The target is a DUF739 family protein from Actinomycetaceae. Its site is a mostly helical surface, edged by loops, where hydrophobic side chains lie among polar and charged ones.

Target sequence: MTLCATVGHMETIGTGGFDNANTAIGSVLNQYLFECDITKTHFAQVLNANKSVLSRKLRGRVTWSATEIATAAAFLGLEPNDIMPTMQIDGGKVYWQPAPYKPGYARPRTDLLCPRKDSNLRPTA

The starting design is a 68-residue minibinder: SNAAGLSAEEKYAVAEEFFLRAYALPYNIHPLVPELAKELGVSEDEAFDLLWDVGREQSKKRRAALAQ

The target's helices present Ser27, Asn30, Gln31, Leu33, Phe34, Lys40, Leu58 and Arg59, while its loops add Phe18, Asp37, Thr39 and Tyr101. Every structure and effect on binding here comes from a computational prediction, not a measurement. Each candidate applies its swaps to the running best binder and is compared with it.

## Methionine at 30

Is His30→Met bad news for binding? Yes, predicted binding suffers. In the binder's second helix, His30 rests against the target's Phe18, Ser27 and Asn30 and hydrogen-bonds to the backbone of its Leu58. Methionine touches only the target's Arg59, probably because its flexible chain lacks the ring's shape and hydrogen-bond donor.

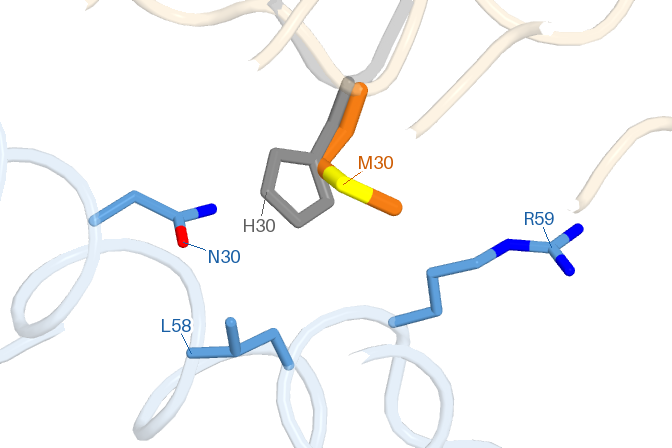
His30→Met near target Asn30, Leu58 and Arg59, with the old binder overlaid on the new pose: old side chain gray, new one orange, target residues blue. The close-ups each come from a single predicted structure, whose polar contacts are dashed; the text counts only contacts that most of the models share.

## Positions 27 and 52

What is the verdict on Tyr27→Lys with Trp52→Leu? Strongly detrimental in the model, which cannot place the binder with confidence. The binder's loop residue Tyr27 and third-helix residue Trp52 both lie against the target's Phe34. Removing two aromatic neighbors may leave that ring poorly covered, but neither swap can be blamed alone.

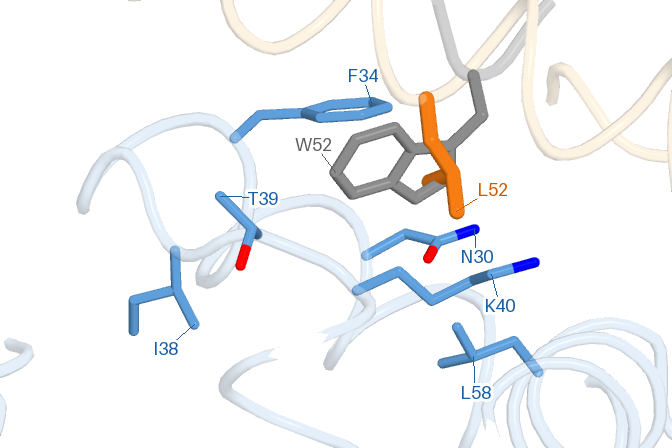
Trp52→Leu with target Asn30, Phe34, Thr39, Lys40 and Leu58.

## Arginine at 30

If the binder carried His30→Arg, would it bind more strongly? No, binding is predicted to weaken. Arginine gives up the histidine's contacts and touches the target's Thr23 instead. A new salt bridge from binder Asp45 to target Arg56 does not compensate. Hydrogen-bond donors alone seem insufficient here, so the compact ring may matter.

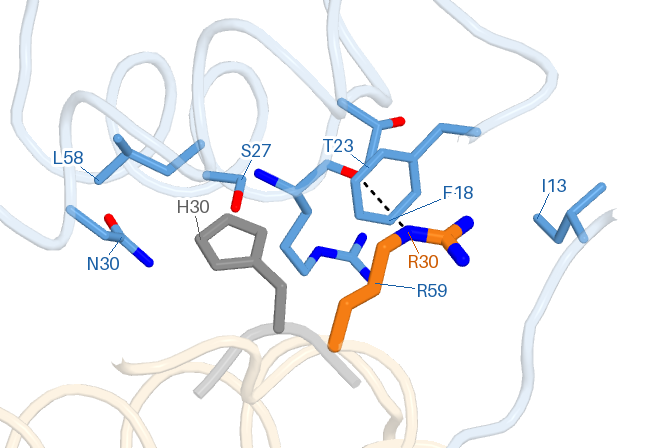
His30→Arg with target Phe18, Thr23, Ser27, Asn30 and Leu58.

## Phenylalanine at 56

In what direction, if any, does Arg56→Phe move predicted binding? Upward. The binder's Arg56, in the third helix, touches the target's Phe34 and forms a salt bridge with its Asp37. Phenylalanine gives up the charge pair but packs against target Phe34, Asp37, Ile38 and Thr39. Burying this patch under a ring is apparently worth more than the salt bridge. This candidate becomes the running best.

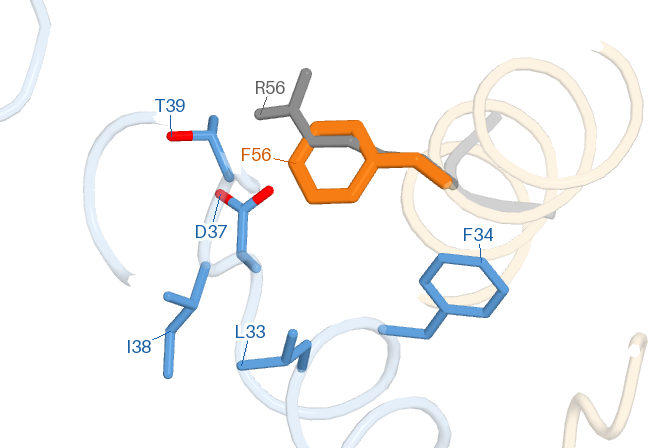
Arg56→Phe with target Leu33, Phe34, Asp37, Ile38 and Thr39.

## Positions 28 and 48

Is the effect of Asn28→Met with Phe48→Leu on predicted affinity positive, negative or null? Strongly negative. The binder's Asn28 hydrogen-bonds to target Ser27 and touches Gln31, whereas methionine only grazes Gln31. In the third helix, Leu48 keeps the phenylalanine's contacts with target Leu58 and Arg59 and adds Ser55. The binder shifts, and its Asp49 loses a salt bridge to target Arg59. Either swap could be responsible.

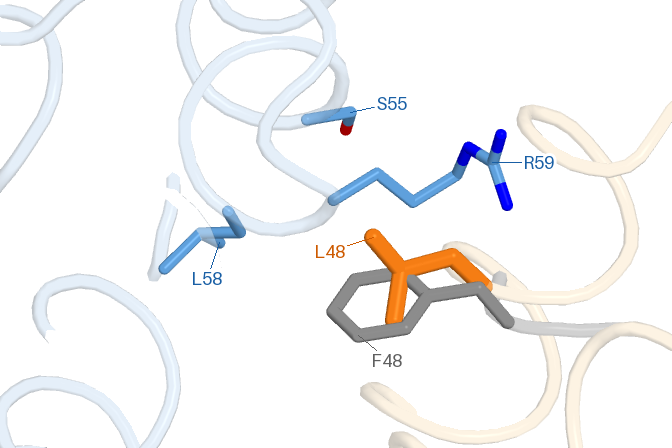
Phe48→Leu with target Ser55, Leu58 and Arg59.

## Positions 52 and 59

Is Trp52→Leu with Ser59→Ala bad news for binding? No, it is good news: predicted binding rises sharply. The binder's Trp52 hydrogen-bonds to target Asn30 and covers Phe34, Thr39 and Lys40, while the smaller leucine sits against target Ser55 and Leu58. Further along the helix, binder position 59 trades target Phe34 for Asp37.

The binder settles into a new pose. Its Phe19 reaches target Phe34, its Phe56 reaches target Leu33, and its Asp53 pairs with target Lys40, although its His30 loses the backbone hydrogen bond. Removing bulk plausibly lets the helix seat better, but the credit belongs to the pair. Both swaps join Phe56 in the running best.

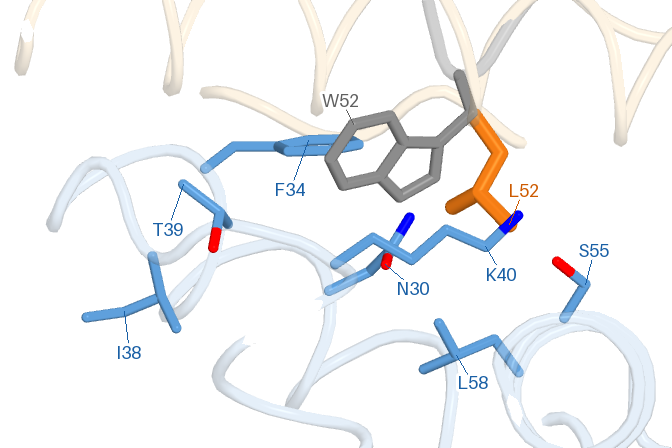
Trp52→Leu with target Asn30, Phe34, Lys40, Ser55 and Leu58.

## Alanine at 27

What is the verdict on Tyr27→Ala? Strongly detrimental to predicted binding. The binder's Tyr27 now spans the target's Gln31, Phe34, Glu35 and Tyr101, while alanine only brushes the first two. The pose moves, and the backbone of binder Pro26 loses its hydrogen bond to target Gln31. The broad ring probably anchors this loop as a methyl group cannot.

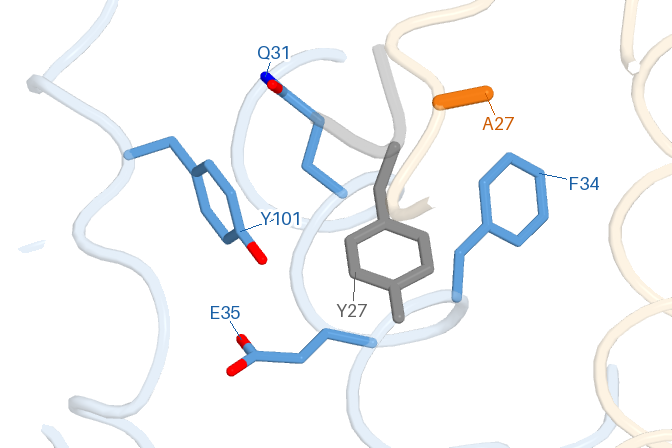
Tyr27→Ala with target Gln31, Phe34, Glu35 and Tyr101.

## Positions 18 and 63

If the binder carried Phe18→Ile and Arg63→Lys, would it bind more strongly? No, predicted binding weakens greatly. Binder position 18, in the first helix, has no lasting target contact either way. Near the end of the third helix, Arg63 hydrogen-bonds to the backbone of target Cys36 and Asp37 and touches Leu113, whereas lysine merely touches Asp37. Arginine's forked tip likely matters beyond its charge, though Ile18 could also disturb the binder's fold.

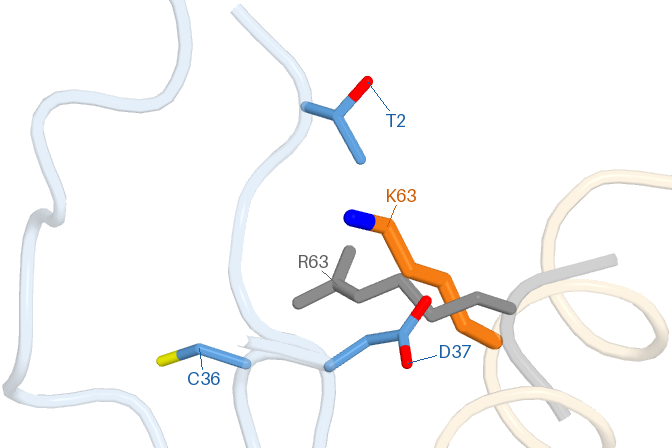
Arg63→Lys near target Cys36 and Asp37, with the old binder overlaid on the new pose.

## Revisiting 27 and 52

Which way does Tyr27→Ala with Leu52→Trp move predicted binding? Steeply downward. Tryptophan regains its hydrogen bond to target Asn30 and its packing around Phe34, but alanine retains only Phe34 among the tyrosine's partners. The pose shifts, and binder Phe19 leaves target Phe34. Ala27 is already very costly alone, and the returning tryptophan does not rescue it.

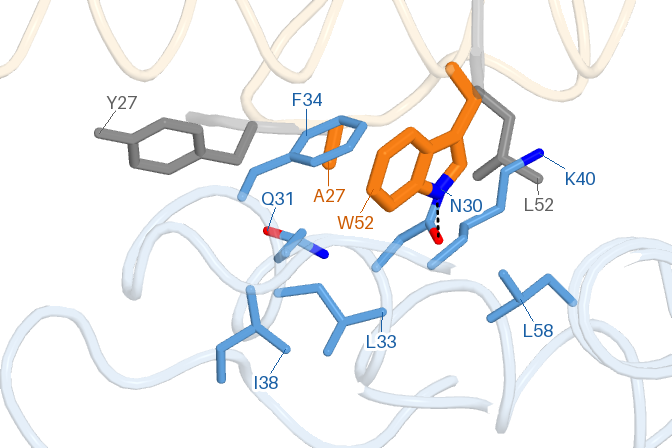
Leu52→Trp and Tyr27→Ala with target Asn30, Gln31, Leu33, Phe34 and Lys40.

## Positions 28 and 52

Is the effect of Asn28→Leu with Leu52→Trp on predicted affinity positive, negative or null? Negative. Leucine touches target Gln31 just as asparagine does, and tryptophan again leaves target Ser55 and Leu58 for Asn30, Phe34, Thr39 and Lys40. The binder moves, losing the contacts that its Phe19, Asp53 and Phe56 gained with Leu52 and Ala59. This suggests that tryptophan steers the pose, though the drop belongs to both swaps together.

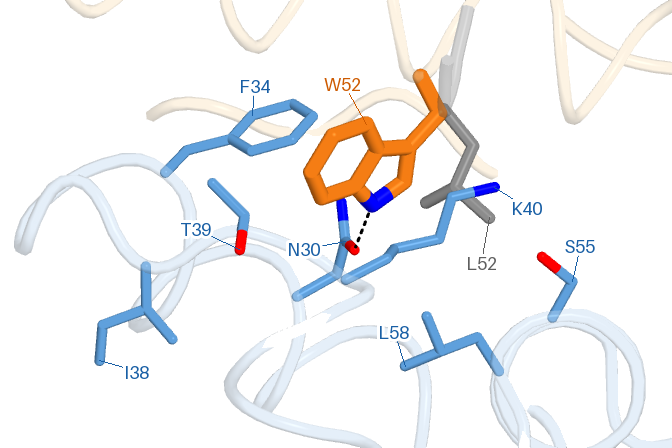
Leu52→Trp with target Asn30, Phe34, Thr39, Lys40, Ser55 and Leu58.

## Positions 30 and 63

Is His30→Leu with Arg63→Ser bad news for binding? Yes, predicted binding suffers badly, and no reliable pose emerges. The binder's His30 rests on target Phe18 and Ser27, and its Arg63 grips the target backbone at Cys36 and Asp37. Leucine has no polar ring and serine is much shorter than arginine, so two separate footholds may fail at once.

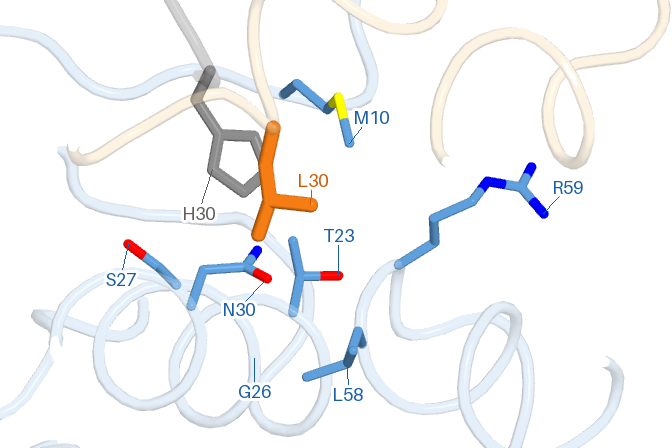
His30→Leu with target Thr23, Ser27, Asn30, Leu58 and Arg59.

## Positions 26 and 56

What is the verdict on Pro26→Ser with Phe56→Leu? Detrimental, the model predicts. Serine preserves the proline's backbone hydrogen bond to target Gln31 and its contact with Tyr101. Leucine keeps the phenylalanine's contacts with target Leu33, Phe34 and Lys40 but misses Thr39 and Leu58. Binder Arg62 also loses its salt bridge to target Asp37. Leucine may underfill the space, although a floppier loop without proline could contribute.

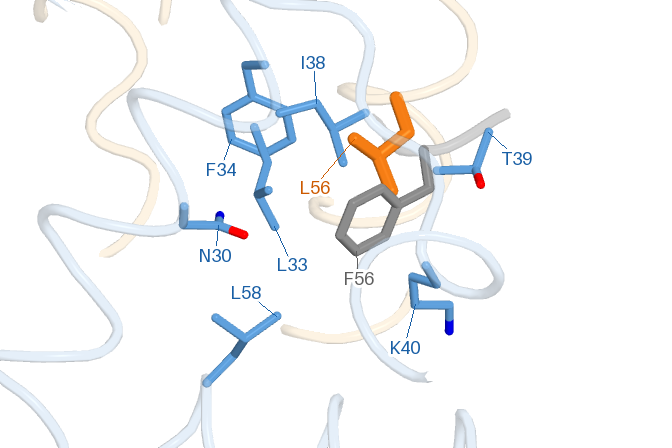
Phe56→Leu with target Leu33, Phe34, Thr39, Lys40 and Leu58.

## Positions 49 and 56

If the binder carried Asp49→Ser and Phe56→Ile, would it bind more strongly? No, it is predicted to bind far more weakly, with no trustworthy placement. Serine cannot reproduce Asp49's salt bridge to target Arg59, and isoleucine, branched close to the backbone, lacks the ring's reach. Both losses are plausible causes, and this candidate cannot separate them.

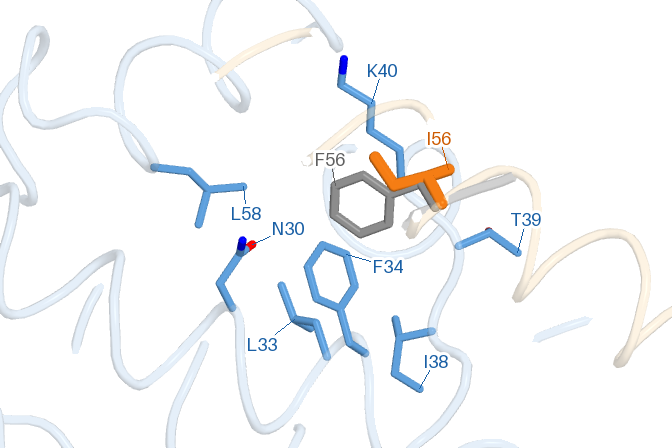
Phe56→Ile near target Leu33, Phe34, Thr39, Lys40 and Leu58, with the variant overlaid on the earlier design's pose.

## Leucine at 28

In what direction, if any, does Asn28→Leu alone move predicted binding? Sharply downward. Both side chains touch target Gln31, so the local contacts do not explain the drop. The pose shifts, parting binder Phe19 from target Phe34 and binder Asp49 from target Arg59. Asparagine may support a loop shape that leucine and methionine do not. The loss is greater than when Trp52 accompanies Leu28, so the tryptophan's effect appears to depend on context.

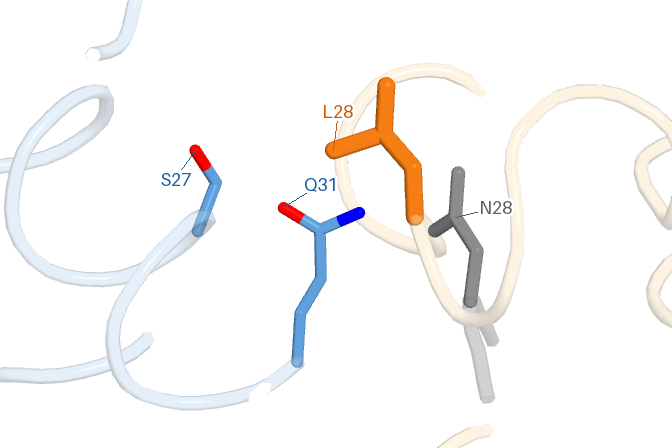
Asn28→Leu with target Ser27 and Gln31.

## Positions 28 and 63

Is the effect of Asn28→Leu with Arg63→Lys on predicted affinity positive, negative or null? Strongly negative. Leucine still touches target Gln31, while lysine again lacks the arginine's backbone hydrogen bonds. The binder shifts, breaking its Asp49 and Asp53 salt bridges to target Arg59 and Lys40, respectively. Because Leu28 alone causes a large drop, lysine's share remains uncertain.

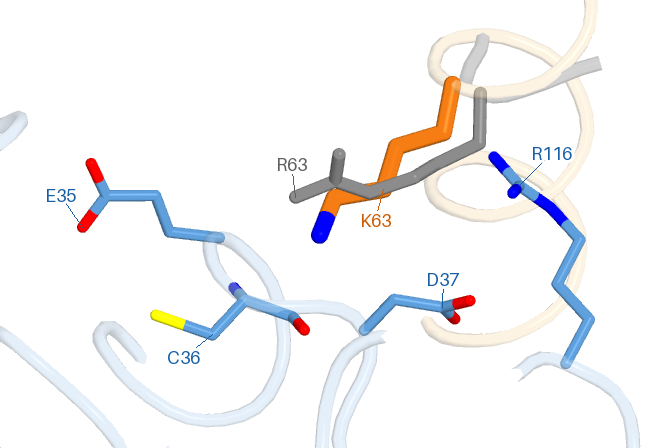
Arg63→Lys near target Glu35, Cys36 and Asp37, with the old binder overlaid on the new pose.

## Glutamine at 56

Is Phe56→Gln bad news for binding? Yes, predicted binding falls steeply. The binder's phenylalanine packs against target Leu33, Phe34, Thr39, Lys40 and Leu58. Glutamine only skims Thr39 and Lys40, leaving the hydrophobic partners behind, and the pose moves. This lone swap supports the inference that the spot favors a large nonpolar ring.

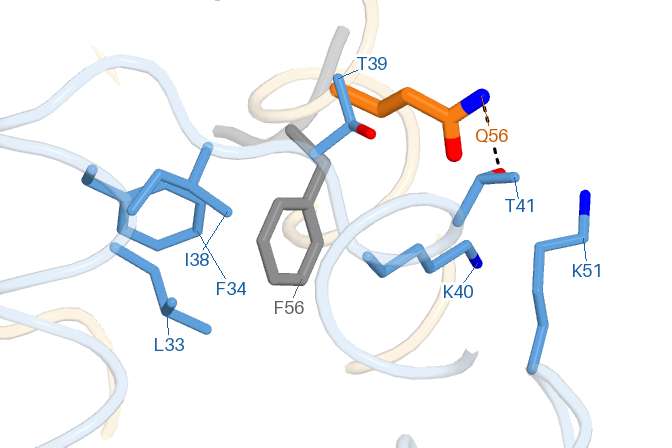
Phe56→Gln with target Leu33, Phe34, Thr39 and Lys40.

## What the target favors

The best design overall carries Trp52→Leu, Arg56→Phe and Ser59→Ala. It is predicted to bind far better than the starting design, with a confidently modelled interface.

Final sequence: SNAAGLSAEEKYAVAEEFFLRAYALPYNIHPLVPELAKELGVSEDEAFDLLLDVGFEQAKKRRAALAQ

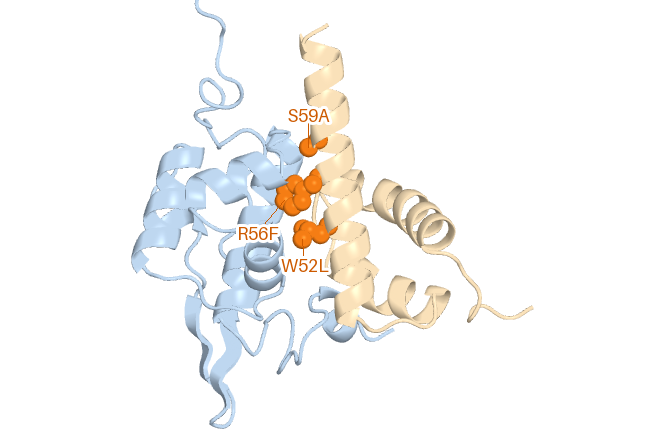
The whole final complex, with the target pale blue, the binder pale orange and the side chains that differ from the start shown as orange spheres.

The predictions favor aromatic rings around the target's Phe34, supplied by binder Phe56, Tyr27 and Phe19. Single swaps support phenylalanine at 56 over arginine or glutamine, and tyrosine at 27 over alanine. They also favor the small, polar Asn28 over leucine and, in the starting design, His30 over methionine or arginine.

The remaining preferences rest on paired swaps. Leu52 and Ala59 do well together, apparently by letting the third helix reseat. The best model also keeps the binder's Pro26 beside target Tyr101, its Phe48 against target Leu58 and Arg59, and its Arg63 on the target backbone at Cys36 and Asp37. Around these, binder Asp45, Asp49 and Asp53 face the target's basic Arg59, Arg61 and Lys40, and binder Arg62 meets target Asp37, though none of these charges is tested alone.

The predictions argue against shrinking the rings at 27 and 56, putting a polar side chain at 56, making 28 hydrophobic, or assuming that lysine can stand in for arginine at 63.